Antibody Fv variants against a bacterial DUF4242 domain-containing protein

The starting design is an antibody Fv that sits across a helix, a stretch of strand and the adjoining loops of a bacterial DUF4242 domain-containing protein.

Target sequence: MFITIEHQIHDSAGFQQCAERVFPLPEALHVHQFLPAEDLSRAVCLYEAPSIDRLRDYLDPLLGQTSTQRYFPVAEAHAIGLPMQQLA

Starting design: VH: QVQLQQSGPRLVRPSQTLSLTCAISGDSLKTFLVSWSWIRQSPSRGLEWLGRTFYAGDFHNDYAVSVKSRITVNPDTSRNQFTLQLNSVTPEDTALYYCARYAVIFDPQPRRGIDYWGQGTLVTVSS VL: QSALTQPASVSGSPGQSITISCTGTSSDVEDIRSVNWYQQHPDKAPKVLLYEVSKRASGVSSRFSGSKSGNTASLTISGLQAEDQADYHCSSRGTNELLVFGGGTKLTVL

Predicted complex (target, then binder):
């Protein structure tokens, strides 16, 4: 399923260090977009994952000290510009 | 197209400071999820990561444990360059020194590694 | 005392397949899935072949492939060619350092 993440970044230096540890992703998780604001105060991501819980369980421990993440599923029937689905 | 051009002296006396410069073209010191590293290579130790600088609101550094007490990596945004300073050198610091870009690359999928290397500078530490 | 152990040398004949191993310890290597492979010809800088065990860099032949098992990553070169004669280095994210490297492997094509 496609999942959008909104990051509110409280510590931009710490966020970059934590974001580096996100890679490599587990096999089941795929990131398609990473759209940081120019001032690094926030970012938007598009992920593919089996569930929001699987994605949150991976990302919140890594990022939670430097940012607050909000997760929402994409309404695929209404979305424009979704990437081709990845097969595991 | 990213290119890394190295410069600096190739002979250094023991106890002195080794100083090398890496000039960047085709990218910025301030690019997010990109870090600018120094790596050296010797026959006895192989490739060895020494340290990096990266920008995230301000410049930050990380250094290898083995050299942490002697190393400084300095960014220069006005010249789009970064320098290595290694103090109190000994003949064991004789090596081929590389600067390198360590990045997350999103093409076609995200992957992380060193995608560009400088040409290398052989530094000899000898009296 | 490299954090990643590679064989010092490997040899093969044209057309054969060879495998180069890269073994880390859990105390020095954070995640074997972060292993990258670099090719280095004499008097040249290293060049990335594989990212993250098995992901080929742009322009790298499908003759180069990678796999992992336990704490060991492997680079396989099939259909060996004379130009494959080079040094091969593995790297990974270290537990205390950004990057750790293997000792390197010299591949000789006979």
């Amino acid at each position: 399923m496609f999942i959008t993440i909104e990051h509110q970044i409280h510590d931009s230096a710490g966020f970059q260090q934590c974001a580096e540890r996100v890679f490599p992703l587990p096999e089941a998780l795929h990131v398609h977009q990473f759209l940081p604001a120019e001032d690094l105060s926030r970012a938007v991501c598009l992920y593919e994952a089996p569930s929001i819980d699987r994605l949150r369980d991976y990302l919140d421990p890594l990022l939670g000290q430097t940012s607050t993440q909000r997760y929402f599923p994409v309404a695929e029937a209404h979305a424009i510009g979704l990437p081709m689905q990845q097969l595991a | 197209q990213v290119q890394l051009q190295q410069s600096g002296p190739r002979l250094v006396r023991p106890s002195q400071t080794l100083s090398l410069t890496c000039a960047i073209s085709g990218d910025s010191l301030k690019t997010f999820l990109v870090s600018w590293s120094w790596i050296r290579q010797s026959p006895s130790r192989g490739l060895e990561w020494l340290g990096r600088t990266f920008y995230a609101g301000d410049f930050h550094n990380d250094y290898a444990v083995s050299v942490k007490s002697r190393i400084t990596v300095n960014p220069d945004t006005s010249r789009n360059q970064f320098t290595l300073q290694l103090n109190s050198v000994t003949p064991e610091d004789t090596a081929l020194y590389y600067c390198a870009r360590y990045a997350v690359i999103f093409d076609p999928q995200p992957r992380r590694g060193i995608d560009y290397w400088g040409q290398g500078t052989l530094v000899t530490v000898s009296s | 005392q490299s954090a990643l152990t590679q064989p010092a040398s490997v040899s093969g004949s044209p057309g054969q397949s060879i495998t180069i191993s890269c073994t880390g310890t859990s105390s020095d290597v954070e995640d074997i899935r972060s292993v990258n492979w670099y090719q280095q010809h004499p008097d040249k800088a290293p060049k990335v072949l594989l990212y993250e065990v098995s992901k080929r860099a742009s322009g790298v032949s499908s003759r180069f492939s990678g796999s992992k098992s336990g704490n060991t990553a492997s680079l396989t070169i099939s259909g060996l060619q004379a130009e494959d004669q080079a040094d091969y280095h593995c790297s990974s994210r270290g537990t205390n350092e950004l990057l750790v490297f293997g000792g390197g492997t010299k591949l000789t094509v006979l």

Binder residues carry H: for the heavy chain or L: for the light chain, and target residues have no prefix. Numbering is sequential along each chain. CDR-H1 lies against Phe15, Gln16 and Phe34, CDR-H2 follows the helix, and CDR-H3 gathers around Phe23. The light chain covers Pro24, and salt bridges join H:Arg52 to Glu20 and L:Glu30 to Arg21. All structures and binding outcomes here are predictions from a modeled interface, not measurements.

Step 1 is H:Phe106Ile in CDR-H3, where the ring rests on Phe23 and Phe34. The variant is predicted to bind about as strongly as the starting design, which remains the running best. Isoleucine keeps Phe34 and trades Phe23 for Val31 and His32, probably an even exchange of packing.

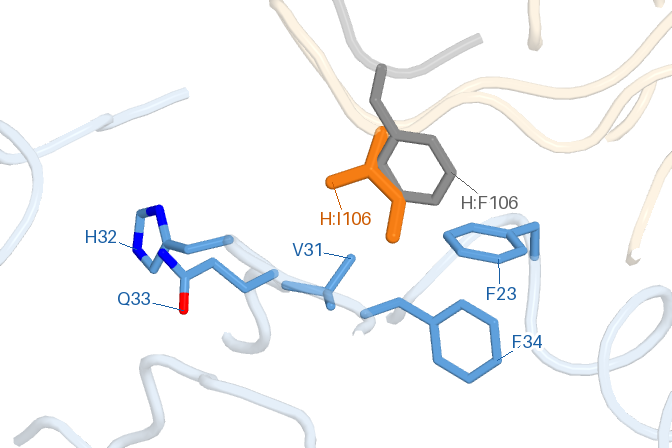
H:Phe106Ile near Phe23, Val31, His32 and Phe34, with the old side chain gray, the new one orange and target residues blue. Each close-up shows one of several predicted models, with close polar atoms joined by dashes; some don't hold up in repeat predictions, and the text doesn't count them.

Step 2, H:His60Phe, replaces a CDR-H2 histidine that touches Ala13. In silico, the edit should leave affinity about the same, and it is not kept. Phenylalanine also touches Ala13, suggesting that either ring can cover this small side chain.

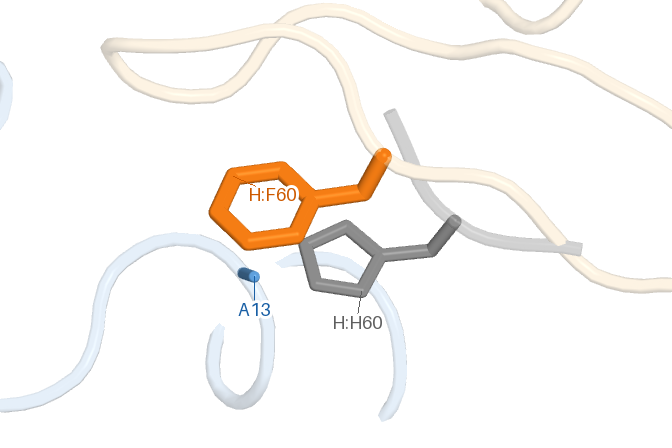
H:His60Phe beside Ala13 of the target.

Step 3 is H:Phe32His in CDR-H1, where phenylalanine nestles among Phe15, Gln16, Phe34 and Leu40. Predicted recognition of the target roughly equals that of the running best, which stands. Histidine contacts Pro36 and Leu40 and hydrogen-bonds to the Glu38 backbone, which may offset the lost aromatic packing.

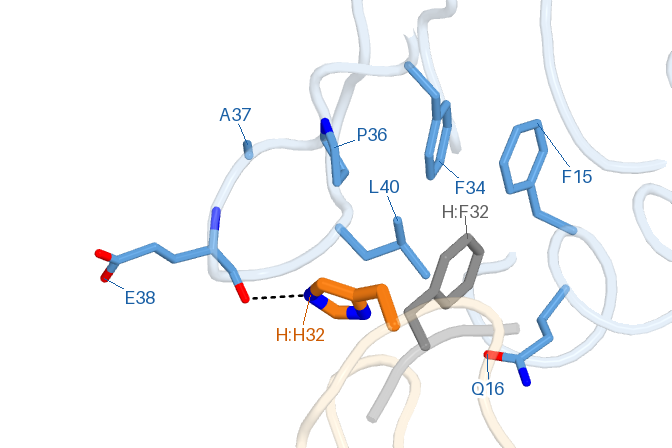
H:Phe32His among Phe15, Phe34, Pro36, Glu38 and Leu40.

Step 4, H:Tyr55Trp, changes a CDR-H2 residue that only grazes Gln16. Predicted affinity goes up, and this variant becomes the running best. Tryptophan merely brushes Gln16 and Leu40, so its contacts do not explain the gain.

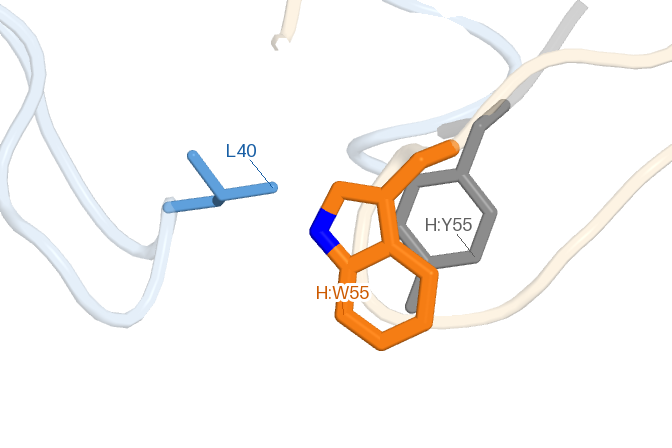
H:Tyr55Trp near Leu40 of the target.

Step 5 is L:Arg93Trp in CDR-L3. In the running best, this arginine lies against Glu20 and hydrogen-bonds to the backbones of Glu20 and Phe23. The edit pushes predicted binding downward and is dropped. Tryptophan rests on Arg21 without either bond, and its rigid bulk may suit this polar spot poorly.

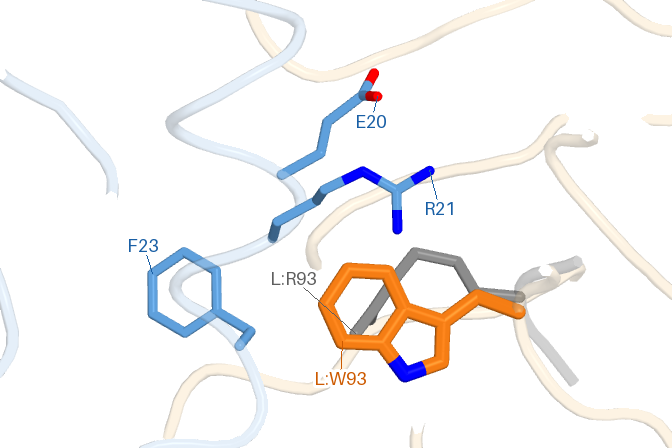
L:Arg93Trp with Glu20, Arg21 and Phe23.

Step 6, L:Arg33Phe, replaces a CDR-L1 arginine lying against Pro24. The edit is expected to make the binder less sticky toward the target and is set aside. The ring hardly reaches Pro24, perhaps because it cannot bend along the loop as arginine can.

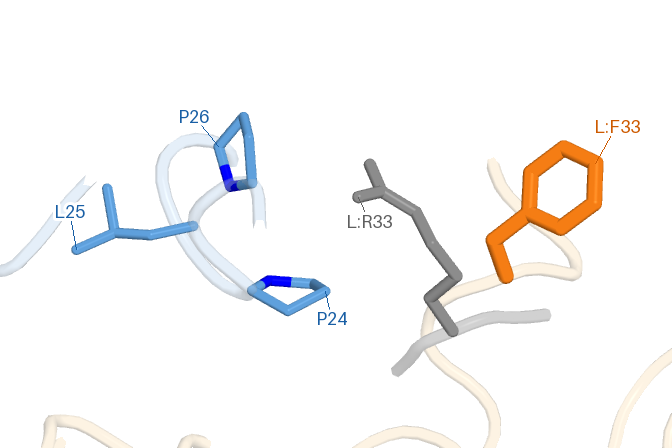
L:Arg33Phe beside Pro24, Leu25 and Pro26.

Step 7 is H:Phe32Asp, at a ring that now contacts Phe15, Phe34, Pro36 and Leu40. The model suggests that the variant binds far less strongly than the running best, so it is discarded. Aspartate only skims Gln16, Pro36, Ala37 and Leu40. A short, charged side chain likely leaves this hydrophobic patch unfilled and is costly to remove from water.

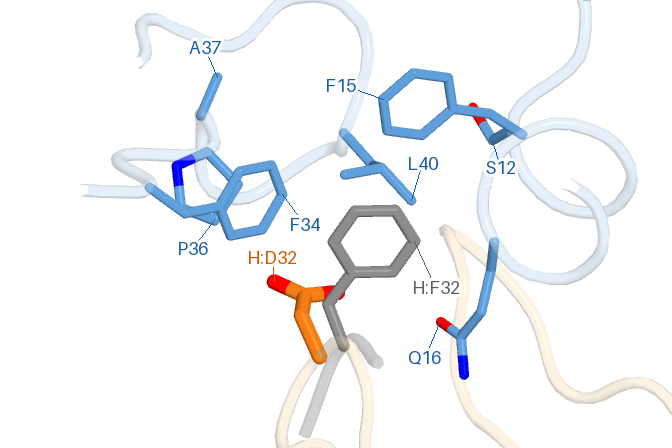
H:Phe32Asp among Phe15, Gln16, Phe34, Pro36 and Leu40.

Step 8, L:Arg33Ser, returns to the arginine on Pro24. In silico, the edit should lower affinity, and arginine stays. Serine makes only glancing contact with Pro24, as phenylalanine does, so a long, flexible side chain seems to matter here.

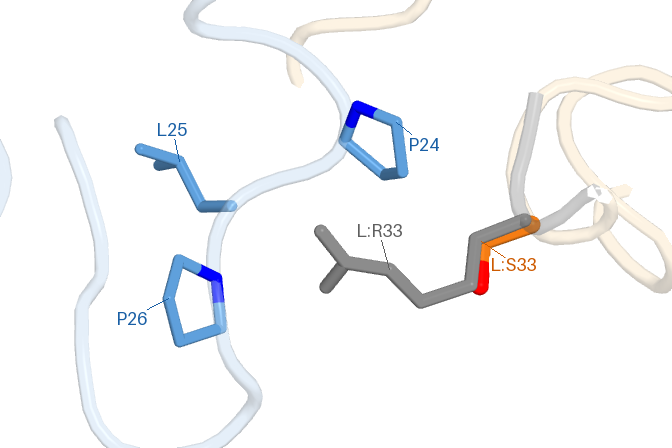
L:Arg33Ser beside Pro24, Leu25 and Pro26.

Step 9 is H:Leu33Phe in CDR-H1, where leucine touches Gln16 and Phe34 and its backbone hydrogen-bonds to Gln16. Predicted recognition is poorer than in the running best, which is unchanged. The new ring keeps those contacts and adds Phe15 and Leu40, but neighboring H:Phe32 loses Phe15, Phe34 and Pro36. The two rings appear to compete for one patch.

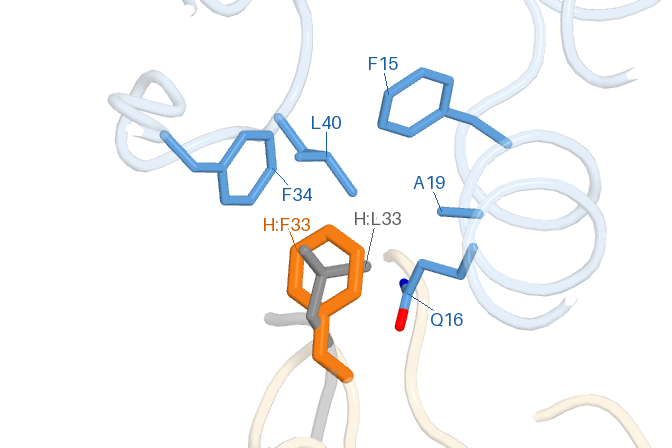
H:Leu33Phe with Phe15, Gln16, Phe34 and Leu40.

Step 10, H:Arg112Ile, changes a CDR-H3 arginine that leans on Phe23. Computed affinity rises, and the edit joins H:Tyr55Trp in the running best. Isoleucine contacts both Glu20 and Phe23, while H:Phe106 gains His32 and L:Arg93 gains Arg21. A branched hydrophobic side chain plausibly fits beside Phe23 without the cost of burying a charge.

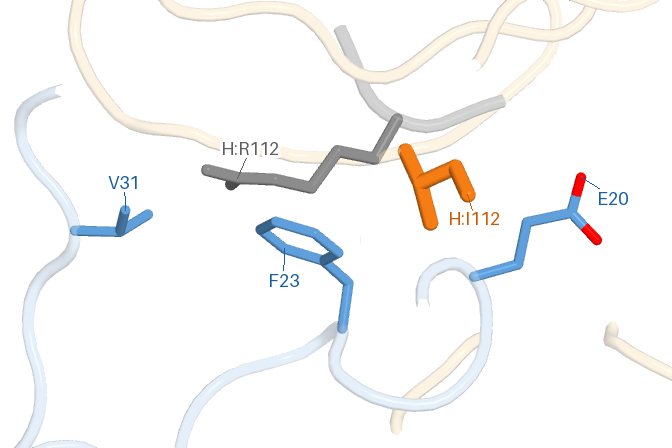
H:Arg112Ile near Glu20, Phe23 and Val31.

Step 11 is L:Arg93Leu, where arginine now touches Arg21 and still bonds to the Glu20 and Phe23 backbones. Predicted binding hardly moves, and the edit is not carried forward. Leucine retains only the Arg21 contact, and CDR-H1 loses some packing. A new hydrogen bond from the L:Gly94 backbone to Arg21, not gained with tryptophan, may help compensate.

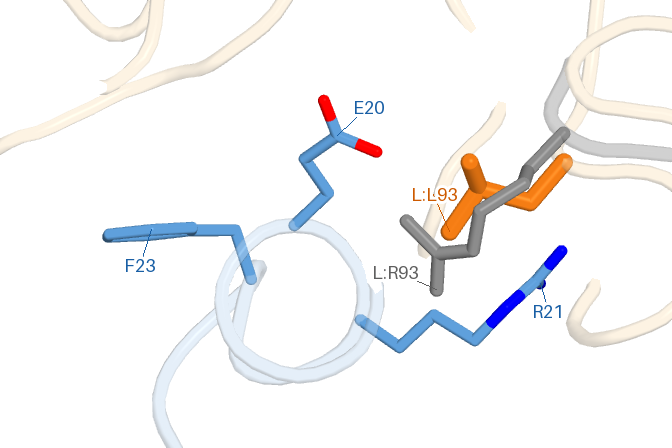
L:Arg93Leu with Glu20, Arg21 and Phe23.

Step 12 repeats H:Phe106Ile, with the ring now resting on Val31 and His32. The edit renders the modeled binder stickier toward the target and enters the running best. Isoleucine holds both contacts and adds Gln33, while H:Pro110 gains Leu25 and His30. Since the same edit is neutral in step 1, its benefit probably depends on the intervening edits, perhaps on H:Ile112 in the same loop.

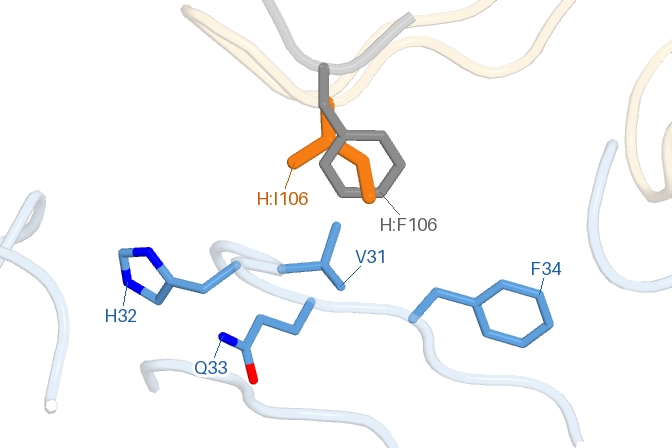
H:Phe106Ile along Val31, His32, Gln33 and Phe34.

Step 13 is H:Ala56Leu in CDR-H2, where alanine sits against Ser12 and Ala13 and its backbone hydrogen-bonds to Ser12. The variant is predicted to bind less strongly than the running best and is dropped. Leucine keeps Ser12 and trades Ala13 for Phe15 and Leu40, but H:Val34 loses its backbone bond to Gln16 and H:Phe54 leaves Gln17. The extra bulk may lever nearby residues off the helix.

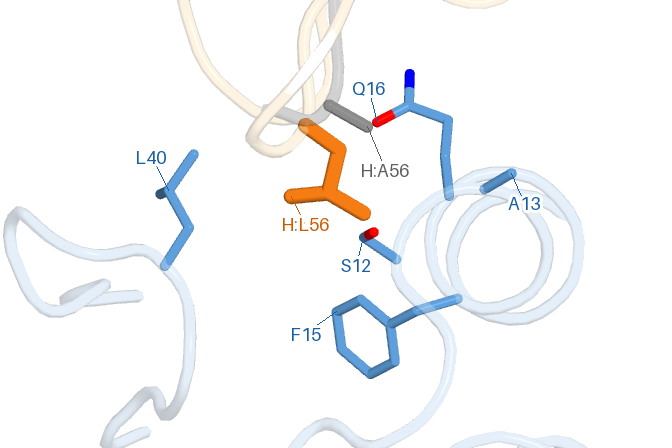
H:Ala56Leu near Ser12, Ala13, Phe15 and Leu40.

Step 14, H:Ile112Pro, replaces the isoleucine against Glu20 and Phe23. In silico, the edit should lower affinity sharply, so isoleucine remains. Proline keeps only Phe23, while H:Ile106 loses His32 and H:Pro110 loses Leu25 and His30. Its constrained backbone likely reshapes CDR-H3, spreading the loss along the loop.

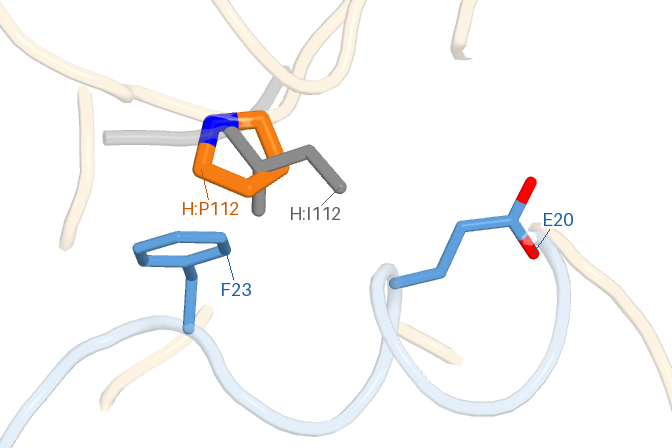
H:Ile112Pro beside Glu20 and Phe23.

Step 15 revisits H:Phe32His, with the ring against Phe15, Phe34, Pro36 and Leu40. Modeled recognition is about equal to that of the running best, which keeps phenylalanine. Histidine retains Pro36 and Leu40 and bonds to the backbones of Ala37 and Glu38, again apparently balancing lost packing with polar contacts.

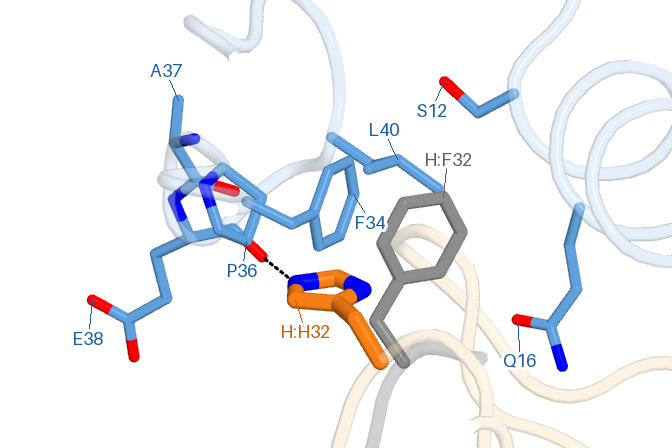
H:Phe32His among Phe34, Pro36, Ala37, Glu38 and Leu40.

Step 16, L:Glu52Lys, reverses the charge of a CDR-L2 residue touching Pro24. The edit pushes computed binding downward and is not kept. Lysine still touches Pro24 and bonds to the Leu25 backbone, and L:Lys55 gains a salt bridge to Glu27, while L:Arg93 loses its bond to the Glu20 backbone. These changes do not readily explain the decline.

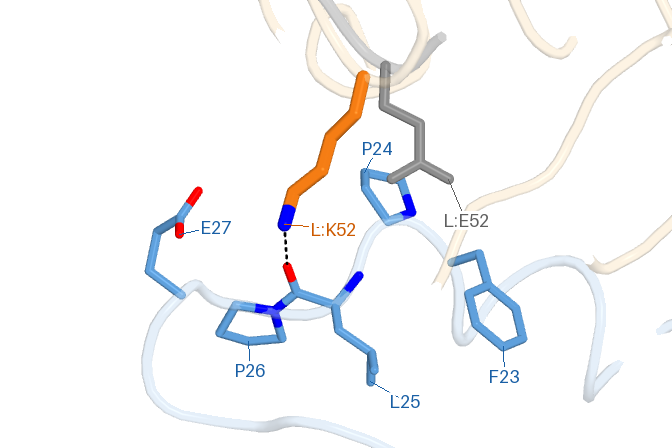
L:Glu52Lys near Pro24, Leu25 and Glu27.

The best design overall is H:Tyr55Trp/H:Phe106Ile/H:Arg112Ile. It is predicted to bind far more strongly than the starting design, and its interface is modeled with confidence.

Final design: VH: QVQLQQSGPRLVRPSQTLSLTCAISGDSLKTFLVSWSWIRQSPSRGLEWLGRTFWAGDFHNDYAVSVKSRITVNPDTSRNQFTLQLNSVTPEDTALYYCARYAVIIDPQPRIGIDYWGQGTLVTVSS VL: QSALTQPASVSGSPGQSITISCTGTSSDVEDIRSVNWYQQHPDKAPKVLLYEVSKRASGVSSRFSGSKSGNTASLTISGLQAEDQADYHCSSRGTNELLVFGGGTKLTVL

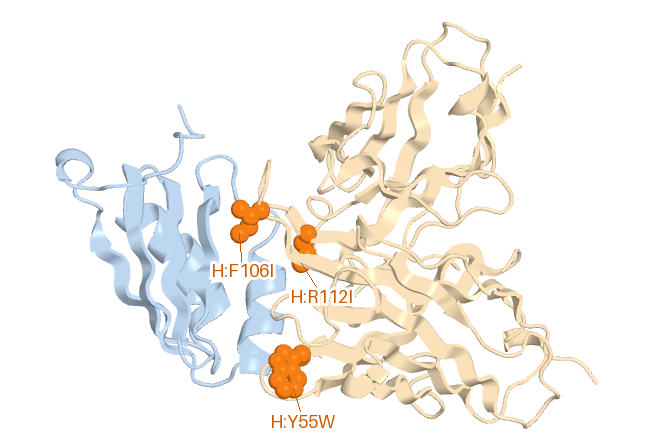
The final complex, with the target pale blue, the binder pale orange and the side chains of H:Tyr55Trp/H:Phe106Ile/H:Arg112Ile as orange spheres.

The predictions favor a hydrophobic CDR-H3 around Phe23 and the strand from His30 to Gln33, with isoleucine at H:112 and, in that setting, at H:106. The patch formed by Phe15, Phe34, Pro36 and Leu40 takes a ring at H:32, either phenylalanine or histidine, with leucine beside it at H:33. Along the helix, the models prefer a small residue at H:56 and, for unclear reasons, tryptophan at H:55. In the light chain they favor a long arginine at L:33 against Pro24 and glutamate at L:52, while L:93 accepts arginine or leucine. The salt bridges to Glu20 and Arg21 persist in the final design, though no edit tests them.

The predictions weigh most heavily against aspartate at H:32 and proline at H:112. They also disfavor extra bulk at H:33 or H:56, phenylalanine or serine at L:33, lysine at L:52 and tryptophan at L:93. A side chain that gains contacts of its own can still lower predicted affinity when its neighbors lose theirs.